# Replacements in a minibinder against single-stranded DNA-binding protein

The target was a tetrapod single-stranded DNA-binding protein.

Target sequence: MFRRPVLQVFHKFVRHESEAVSSLVLERSLNRVQLLGRVGQDPVMRQVEGKNPVTIFSLATNEMWKSGESEAYQMGDVSQKTTWHRISVFRPGLRDVAYQYVKKGSRIYVEGKVDYGEYMDKNNVRRQATTIIADNIIFLSDQTKEKA

Starting binder: GDEDEEERERFAREFRAALNRLLAELPSFEAVEMEVEAVRSDGGRWYIATVALRKVGSDGPPLVATILAEDDPAEQVELLKRLLRLQ

The predicted pose of the binder on its target:
């Protein structure tokens, strides 16, 4: 007893007819970053005249990977890569709390979006200014350190 | 005053209810302690929620998470859920 795949006929028919008009209006995009790591230095607050203030700090994430050259390598062949992410906090409430509570060594979870900004430096040279614009932060603490 | 304390208590109740629903979805975690503090700024009323969470069966110290929220705890509990899934 056979059943023919009717769905192939529907796919062929739909794809050949006028679907282009509605799909050209607006397309959904996603720009989302999740980071969990350690803060490198105490945050700074910056304000350029006429602009909203921003809290800025660096966040380190670590990953471990090993050389793919040989399985004969011992555990000592594992390498660690640290990546430093620039975090910018513009949202007024979060900006102020980040400035007050983020410290060197803080463990935090950050959600936001990546921004590949550019600026012209003092010498009119175009520079890249990549930052993570934070939407939300969760602060994690090490309670066992306080129990000494 | 009285209005500020009533709003803090409302937020704390709503946060706890959302947290309980989250923990029903993540039975490997349980809440050990929760505290909510209200903070005022030029931008209005804010809440700082601190939650101590323990992985069931673990001998280690609890994970302490501190979250800033404006008014509705549901978004912040979803943020916490995403963090806990990384653990």
């Amino acid at each position: 007893m056979f059943r023919r795949p009717v769905l192939q006929v529907f796919h062929k028919f739909v794809r050949h007819e006028s679907e282009a008009v509605s799909s050209l209006v607006l397309e959904r995009s996603l720009n989302r970053v999740q980071l969990l790591g350690r803060v490198g230095q105490d945050p700074v607050m910056r304000q350029v005249e006429g602009k909203n203030p921003v809290t800025i700090f660096s966040l380190a994430t670590n990953e471990m990977w090993k050389s793919g050259e040989s399985e004969a390598y011992q555990m000592g062949d594992v390498s660690q890569k640290t990546t430093w992410h620039r975090i910018s906090v513009f949202r007024p409430g979060l900006r102020d709390v980040a400035y007050q509570y983020v410290k060197k060594g803080s463990r935090i979870y950050v959600e936001g979006k990546v921004d590949y900004g550019e600026y012209m430096d003092k010498n009119n040279v175009r520079r890249q200014a990549t930052t993570i614009i934070a939407d939300n932060i969760i602060f994690l603490s090490d309670q066992t350190k306080e129990k000494a | 005053g009285d209005e500020d304390e009533e709003e803090r208590e409302r937020f704390a109740r709503e946060f706890r209810a959302a947290l309980n629903r989250l923990l029903a979805e993540l039975p490997s975690f349980e809440a050990v302690e929760m505290e909510v503090e209200a903070v005022r700024s030029d931008g209005g009323r804010w809440y700082i929620a601190t939650v101590a969470l323990r992985k069931v069966g673990s001998d280690g110290p609890p994970l302490v998470a501190t979250i800033l929220a404006e008014d509705d705890p549901a978004e912040q509990v979803e943020l916490l859920k995403r963090l806990l899934r990384l653990q």

All structures and effects described here were computed by comparing predicted complexes, and none was measured.

## Trial 1: D59T

Binder D59 lay in a loop and had no lasting contact with the target. Replacing it with threonine left computed binding about level with the reference, the best design so far and at this point the starting binder. T59 made no steady contact either, which probably explains the indifference. The replacement was not kept.

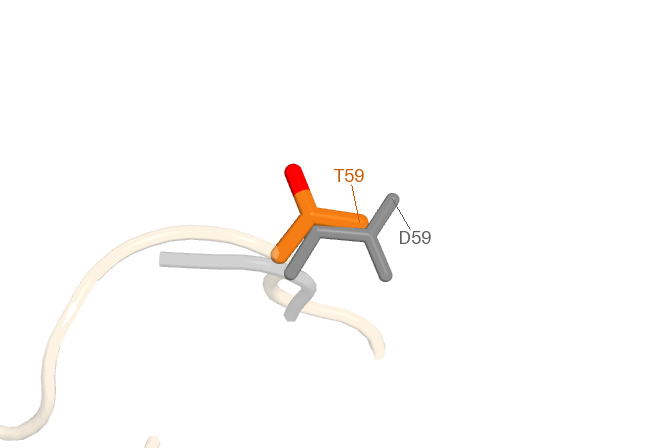
D59T, with no target residue near enough to draw; close-ups show the old side chain in gray, the new in orange and target residues in blue. These views use one predicted model apiece and draw its polar contacts as dashes; the description keeps to bonds found in a majority of the models.

## Trial 2: V64R

V64, on the binder's third strand, formed a backbone hydrogen bond with target S141. With arginine there, computed binding hardly moved, and the reference stayed. R64 made the same bond, as might be expected of an interaction that uses only main-chain atoms.

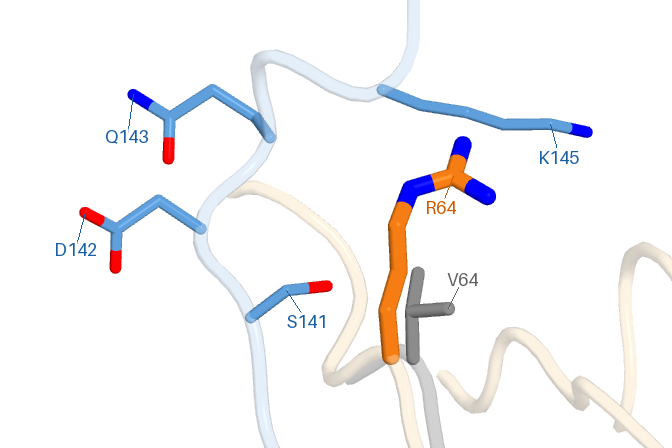
V64R beside target S141, D142, Q143 and K145.

## Trial 3: L63Y

The neighboring binder residue, L63, rested against target L140. Computed binding went down sharply with tyrosine, which was discarded. Y63 found no stable contact, binder I67 lost target I138, and binder L79 lost target E111 and N136. The large, rigid ring may have fitted poorly and disturbed the surrounding packing.

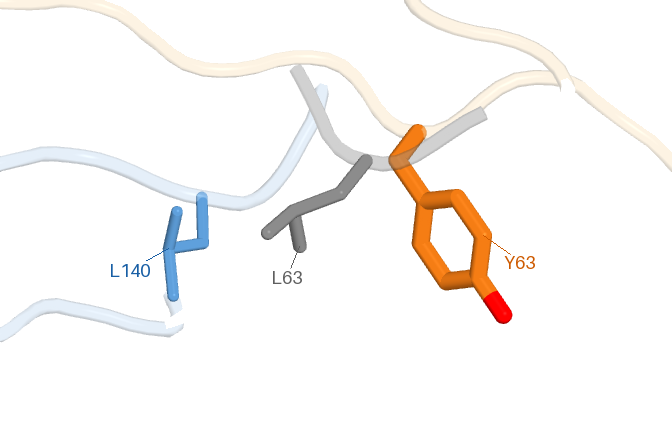
L63Y beside target L140.

## Trial 4: L63M, A65K, L68E and E70Q

On the binder's third strand, L63 touched target L140, A65 grazed target I138, F139 and L140, and L68 lay against target L94 and V97. Binder E70, in the following loop, formed a salt bridge with target R91.

Together the replacements sent computed binding far down and were dropped. The complex could not be modelled reliably. Placing charges against hydrophobic surfaces is a plausible cause, though no single replacement could be blamed.

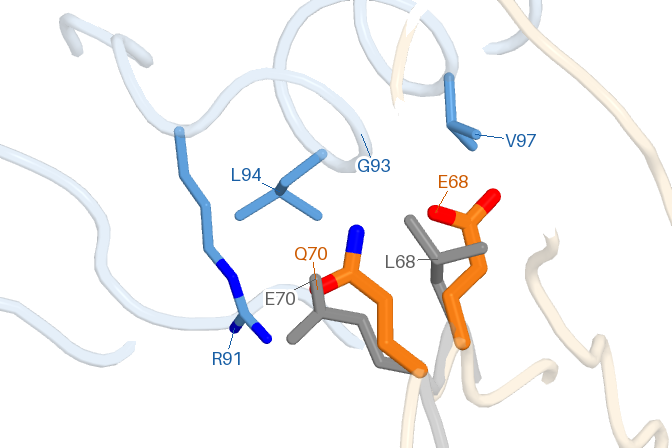
L68E and E70Q laid onto the earlier design's pose, near target R91, G93, L94 and V97.

## Trial 5: P61A

P61 sat in a binder loop without a persistent target contact. Alanine made little difference to computed binding and was not adopted. A61 only brushed target D142, suggesting that little depended on this side chain.

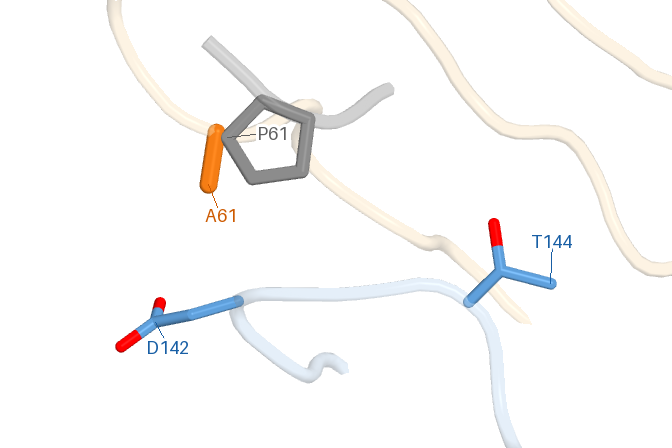
P61A near target D142 and T144.

## Trial 6: S41D, T66A, Q76K and R82L

Binder loop residue S41 had no steady partner, while T66 lay against target F139 and shared a backbone hydrogen bond with it. On the binder's second helix, Q76 hydrogen-bonded to target N136, and R82 formed a salt bridge with target E111.

Computed binding went down steeply, so the reference stood. D41 reached target P92, but both hydrogen bonds and the salt bridge disappeared, and binder L68 lost target V97. These losses probably added up, though their shares could not be separated.

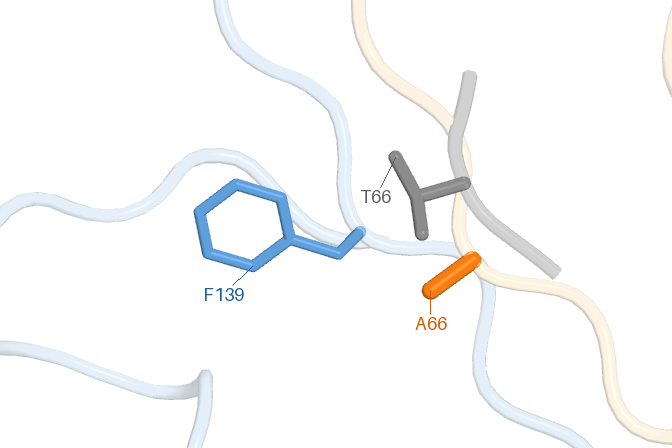
T66A, one of this trial's replacements, beside target F139.

## Trial 7: I48E, E70D, R82Y and L83W

I48, on the binder's second strand, had no regular contact. Binder E70 and R82 formed salt bridges with target R91 and E111, respectively, and binder L83 nestled among target L36, Y109, I138 and L140.

The set was rejected after computed binding went down by a wide margin. No dependable pose emerged. Tryptophan may have been too bulky for the space around binder position 83, but it was not tested alone.

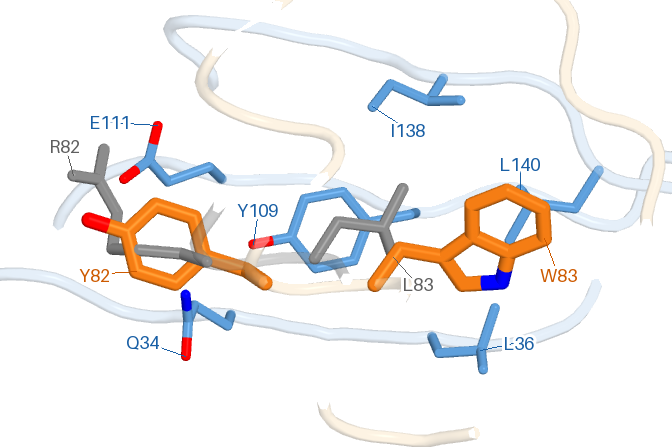
R82Y and L83W near target L36, Y109, E111, I138 and L140.

## Trial 8: L80E

L80, on the binder's second helix, leaned on target I138. Glutamate drove computed binding far down and was not kept. E80 scarcely reached I138. The likely cost was placing a carboxylate, which prefers water or a polar partner, beside a hydrophobic side chain.

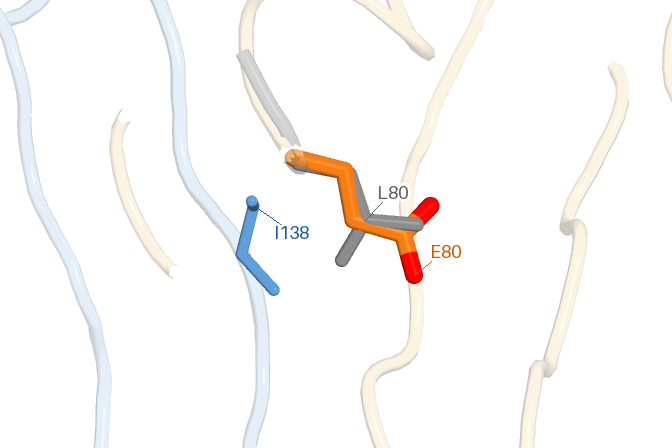
L80E beside target I138.

## Trial 9: A65V

Binder A65 made only glancing contact with target I138, F139 and L140. Computed binding was essentially unchanged with valine, and the reference remained. V65 did settle against I138, so there seemed to be room for a slightly larger hydrophobic group, but the added contact brought no clear benefit.

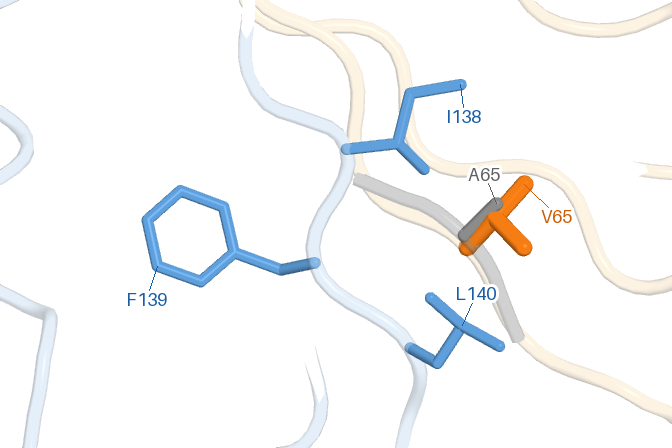
A65V facing target I138, F139 and L140.

## Trial 10: T66A

Binder T66 met target F139 through both packing and a backbone hydrogen bond. With alanine as the only replacement, computed binding went down, and threonine was retained.

A66 preserved both interactions, so the local contacts did not explain the result. Elsewhere, binder Q87 gained a hydrogen bond to target R107, while binder L63 and L79 lost packing. Threonine favors strands more than alanine does and may have helped hold this one in shape.

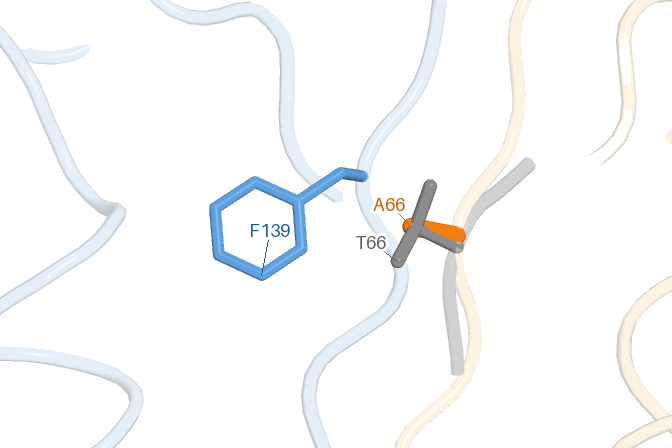
T66A beside target F139.

## Trial 11: W46E, V64Y, A65E and L83V

W46, on the binder's second strand, covered target G93. Binder V64 bonded to the backbone of target S141, binder A65 skimmed target I138 to L140, and binder L83 touched target L36, Y109, I138 and L140.

A large drop in computed binding ruled out this combination. The placement of the binder became uncertain. A charge at binder position 65, facing hydrophobic residues, was one possible cause among several.

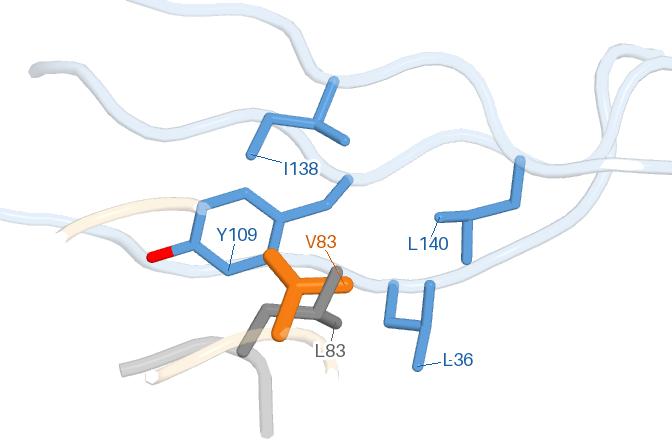
L83V near target L36, Y109, I138 and L140.

## Trial 12: L63V

Binder L63 lay against target L140. Shortening it to valine kept computed binding about the same, and the reference did not change. V63 only grazed target L140 and S141, while other contacts came and went, including a new one between binder W46 and target L94. This position apparently accepted a smaller side chain more readily than the tyrosine of trial 3.

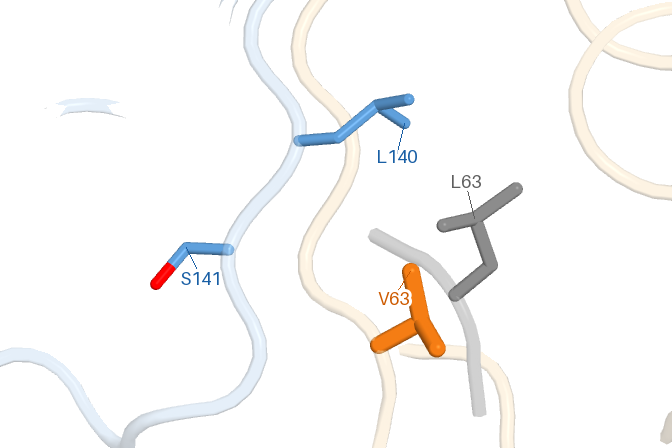
L63V near target L140 and S141.

## Trial 13: L79A

L79, on the binder's second helix, pressed against target Y109, E111, N136 and I138. Computed binding went up with alanine, and this design became the reference.

A79 made only faint contact with those residues, and binder Q76 lost its hydrogen bond to N136, so the contacts offered no direct explanation. Perhaps a bulky, purely hydrophobic side chain had been a poor match for this partly polar patch.

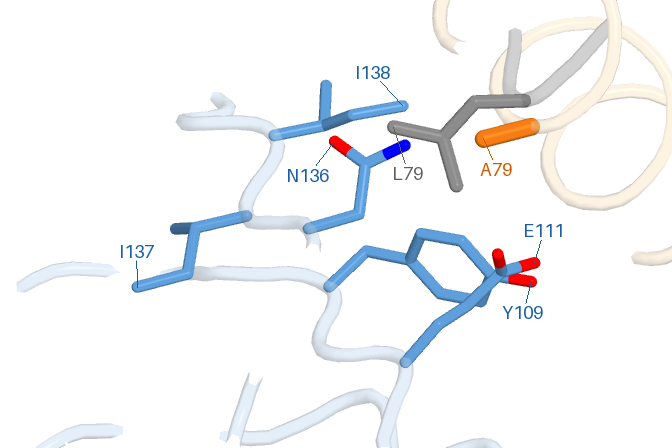
L79A facing target Y109, E111, N136 and I138.

## Trial 14: I48L, L68D, E75R and Q76E

In the new reference, binder I48 brushed target Y101, and binder L68 rested on target L94 and V97. Binder E75 and Q76 both lightly touched target N136, with Q76 also near target R91 and I138.

Computed binding went down heavily, and the set was abandoned. The binder shifted its pose. L48 settled onto Y101, but D68 largely lost the hydrophobic contacts, and R75 came close to the similarly charged R91. Either the lost packing or the repulsion could have contributed.

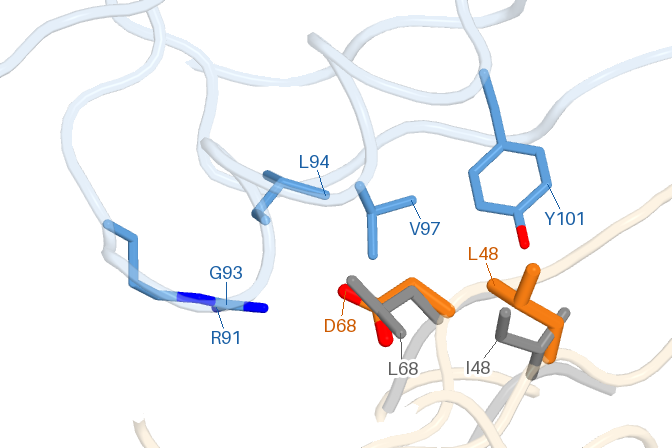
L68D and I48L near target R91, G93, L94, V97 and Y101.

## Trial 15: W46V, T50I, V64R and Q76M

Binder W46 touched target G93, and T50, on the same strand, had no steady partner. Binder V64 held its backbone bond to target S141, while binder Q76 grazed target R91, N136 and I138.

There was no appreciable change in computed binding, so the reference stayed. V46 still touched G93 and R64 kept the backbone bond, whereas I50 and M76 had no lasting contacts. Binder V39 and R40 gained contacts along the target helix carrying V97, Q100 and Y101. The main interactions seemed to have survived.

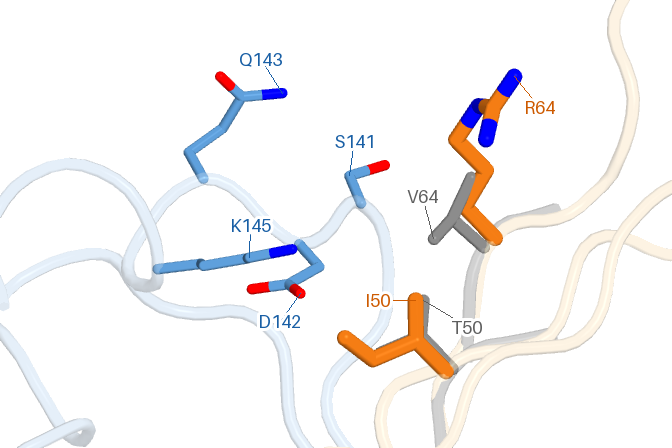
V64R and T50I, with target S141, D142, Q143 and K145.

## Trial 16: F11I, E70D, P73V and L83V

F11 and P73, on the binder's first and second helices, made no steady target contact. Binder E70 paired with target R91, and binder L83 sat among target L36, Y109, I138 and L140.

Computed binding held roughly steady, and the replacements were not carried forward. I11 and V73 remained without partners, D70 lost the salt bridge, and V83 kept only Y109 and L140. Binder residues 39 to 41 gained contacts with target Y101, Q100 and D96, which may have offset the losses.

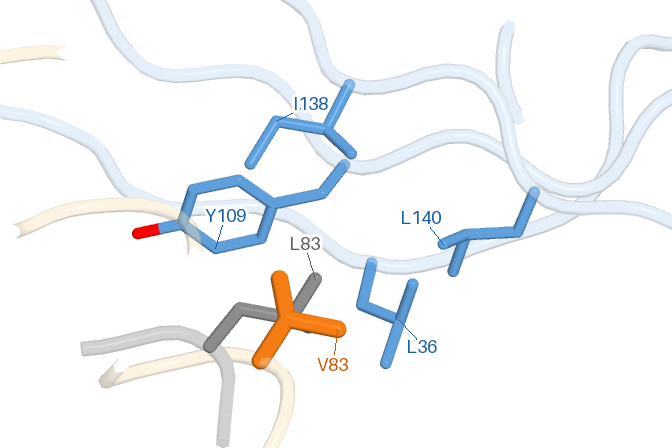
L83V near target L36, Y109, I138 and L140.

## Trial 17: P61F, A65G, A79M and L83E

Binder P61 now lay against target Q143. Binder A65 skimmed target I138 to L140, and binder A79 skimmed target Y109, E111, N136 and I138. Binder L83 occupied its hydrophobic site beside target L36 and L140.

This group took computed binding a long way down and was set aside. No trustworthy arrangement was predicted. Burying a charge at position 83 or loosening the strand with glycine might have been responsible.

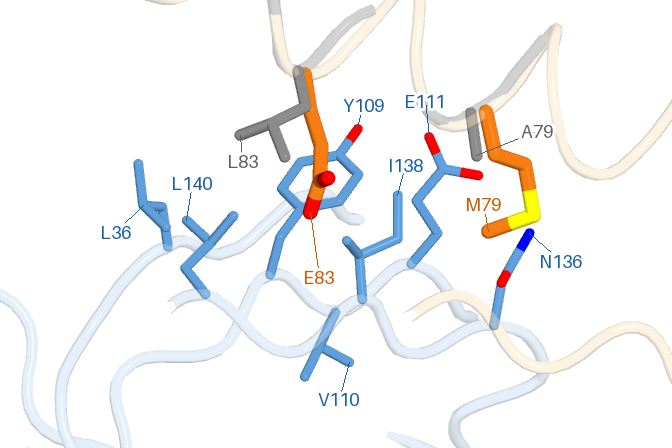
L83E and A79M laid onto the earlier design's pose, near target L36, Y109, E111, I138 and L140.

## Trial 18: V39R, P62N, A79E and L80V

V39, on the binder's first strand, had no steady contact, and binder loop residue P62 grazed target Q143. Binder A79 lightly touched target Y109, E111, N136 and I138, and binder L80 by now only brushed I138.

Computed binding went up, making this design the reference. R39 lay against target Y101 and hydrogen-bonded to it and to target Q100. N62 formed hydrogen bonds with Q143, including one between backbones, plausibly helped by the backbone NH that proline lacks. E79 hydrogen-bonded to Y109, and both E79 and V80 touched I138.

These gains apparently outweighed placing E79 near the negative E111 and losing binder R82's salt bridge. No replacement could be credited individually.

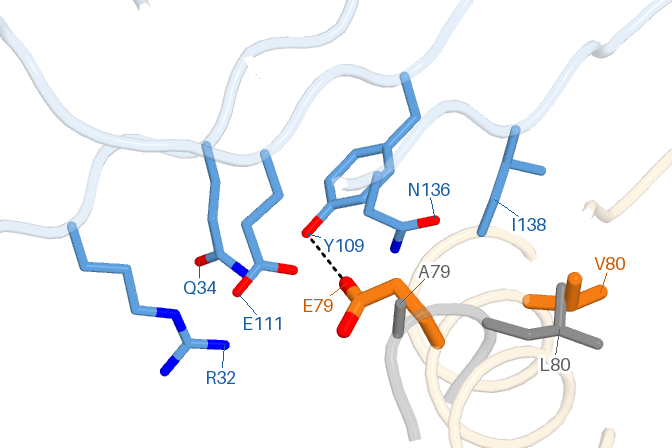
A79E and L80V near target Y109, E111, N136 and I138.

## Trial 19: I67M

I67, on the binder's third strand, packed against target I138. With methionine, computed binding went far down, and the reference was retained. M67 still touched I138, but binder N62 lost its hydrogen bonds to target Q143, and binder P61 lost target D142. The branched isoleucine may have braced the strand better than flexible methionine could.

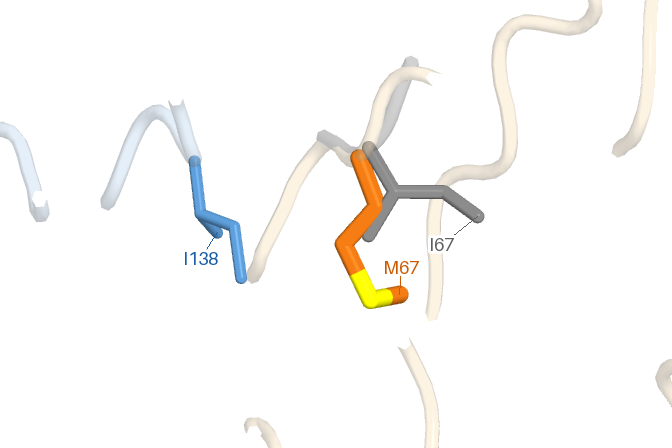
I67M beside target I138.

## The final design

The best design came from trial 18 and differed from the start by V39R, P62N, L79E and L80V. Its computed binding was higher than the starting binder's, and its interface was predicted with confidence.

Final binder: GDEDEEERERFAREFRAALNRLLAELPSFEAVEMEVEARRSDGGRWYIATVALRKVGSDGPNLVATILAEDDPAEQVEEVKRLLRLQ

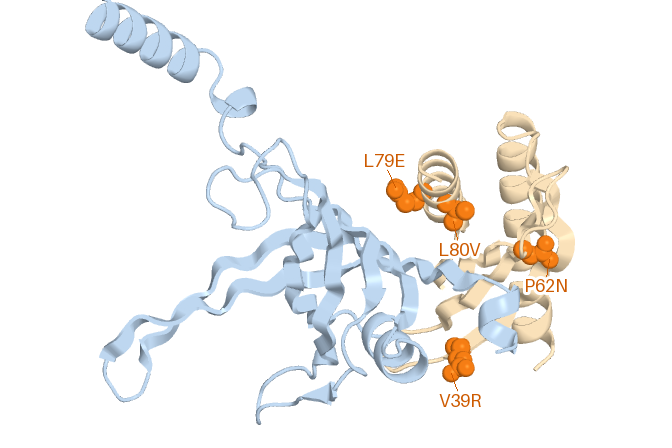
The final complex, with the target in pale blue, the binder in pale orange and the side chains that differ from the start as orange spheres.

## What this target wants from a binder

The predictions favored a binder strand paired with the target's backbone, through binder T66 to target F139 and binder V64 to target S141, extended by binder N62 to target Q143. Position 64 tolerated arginine, whereas 66 preferred threonine to alanine and 67 preferred isoleucine to methionine.

They also favored moderately sized hydrophobic side chains around target I138, Y109 and L140, supplied by binder I67, V80 and L83, and a leucine at binder 68 against target L94 and V97. Glutamate at binder 80 and tyrosine at 63 were each strongly disfavored. Charges at binder 65, 68 or 83 appeared only in combinations that fared badly, which argued for caution without isolating a cause.

Around this core, the favored design used polar groups, with binder R39 reaching target Q100 and Y101 and binder E79 reaching target Y109, although these arrived together. Alanine also outperformed leucine at binder 79, so more hydrophobic contact was not always an advantage. The salt bridges from binder E70 and R82 could each be lost, alongside other changes, without lowering predicted binding.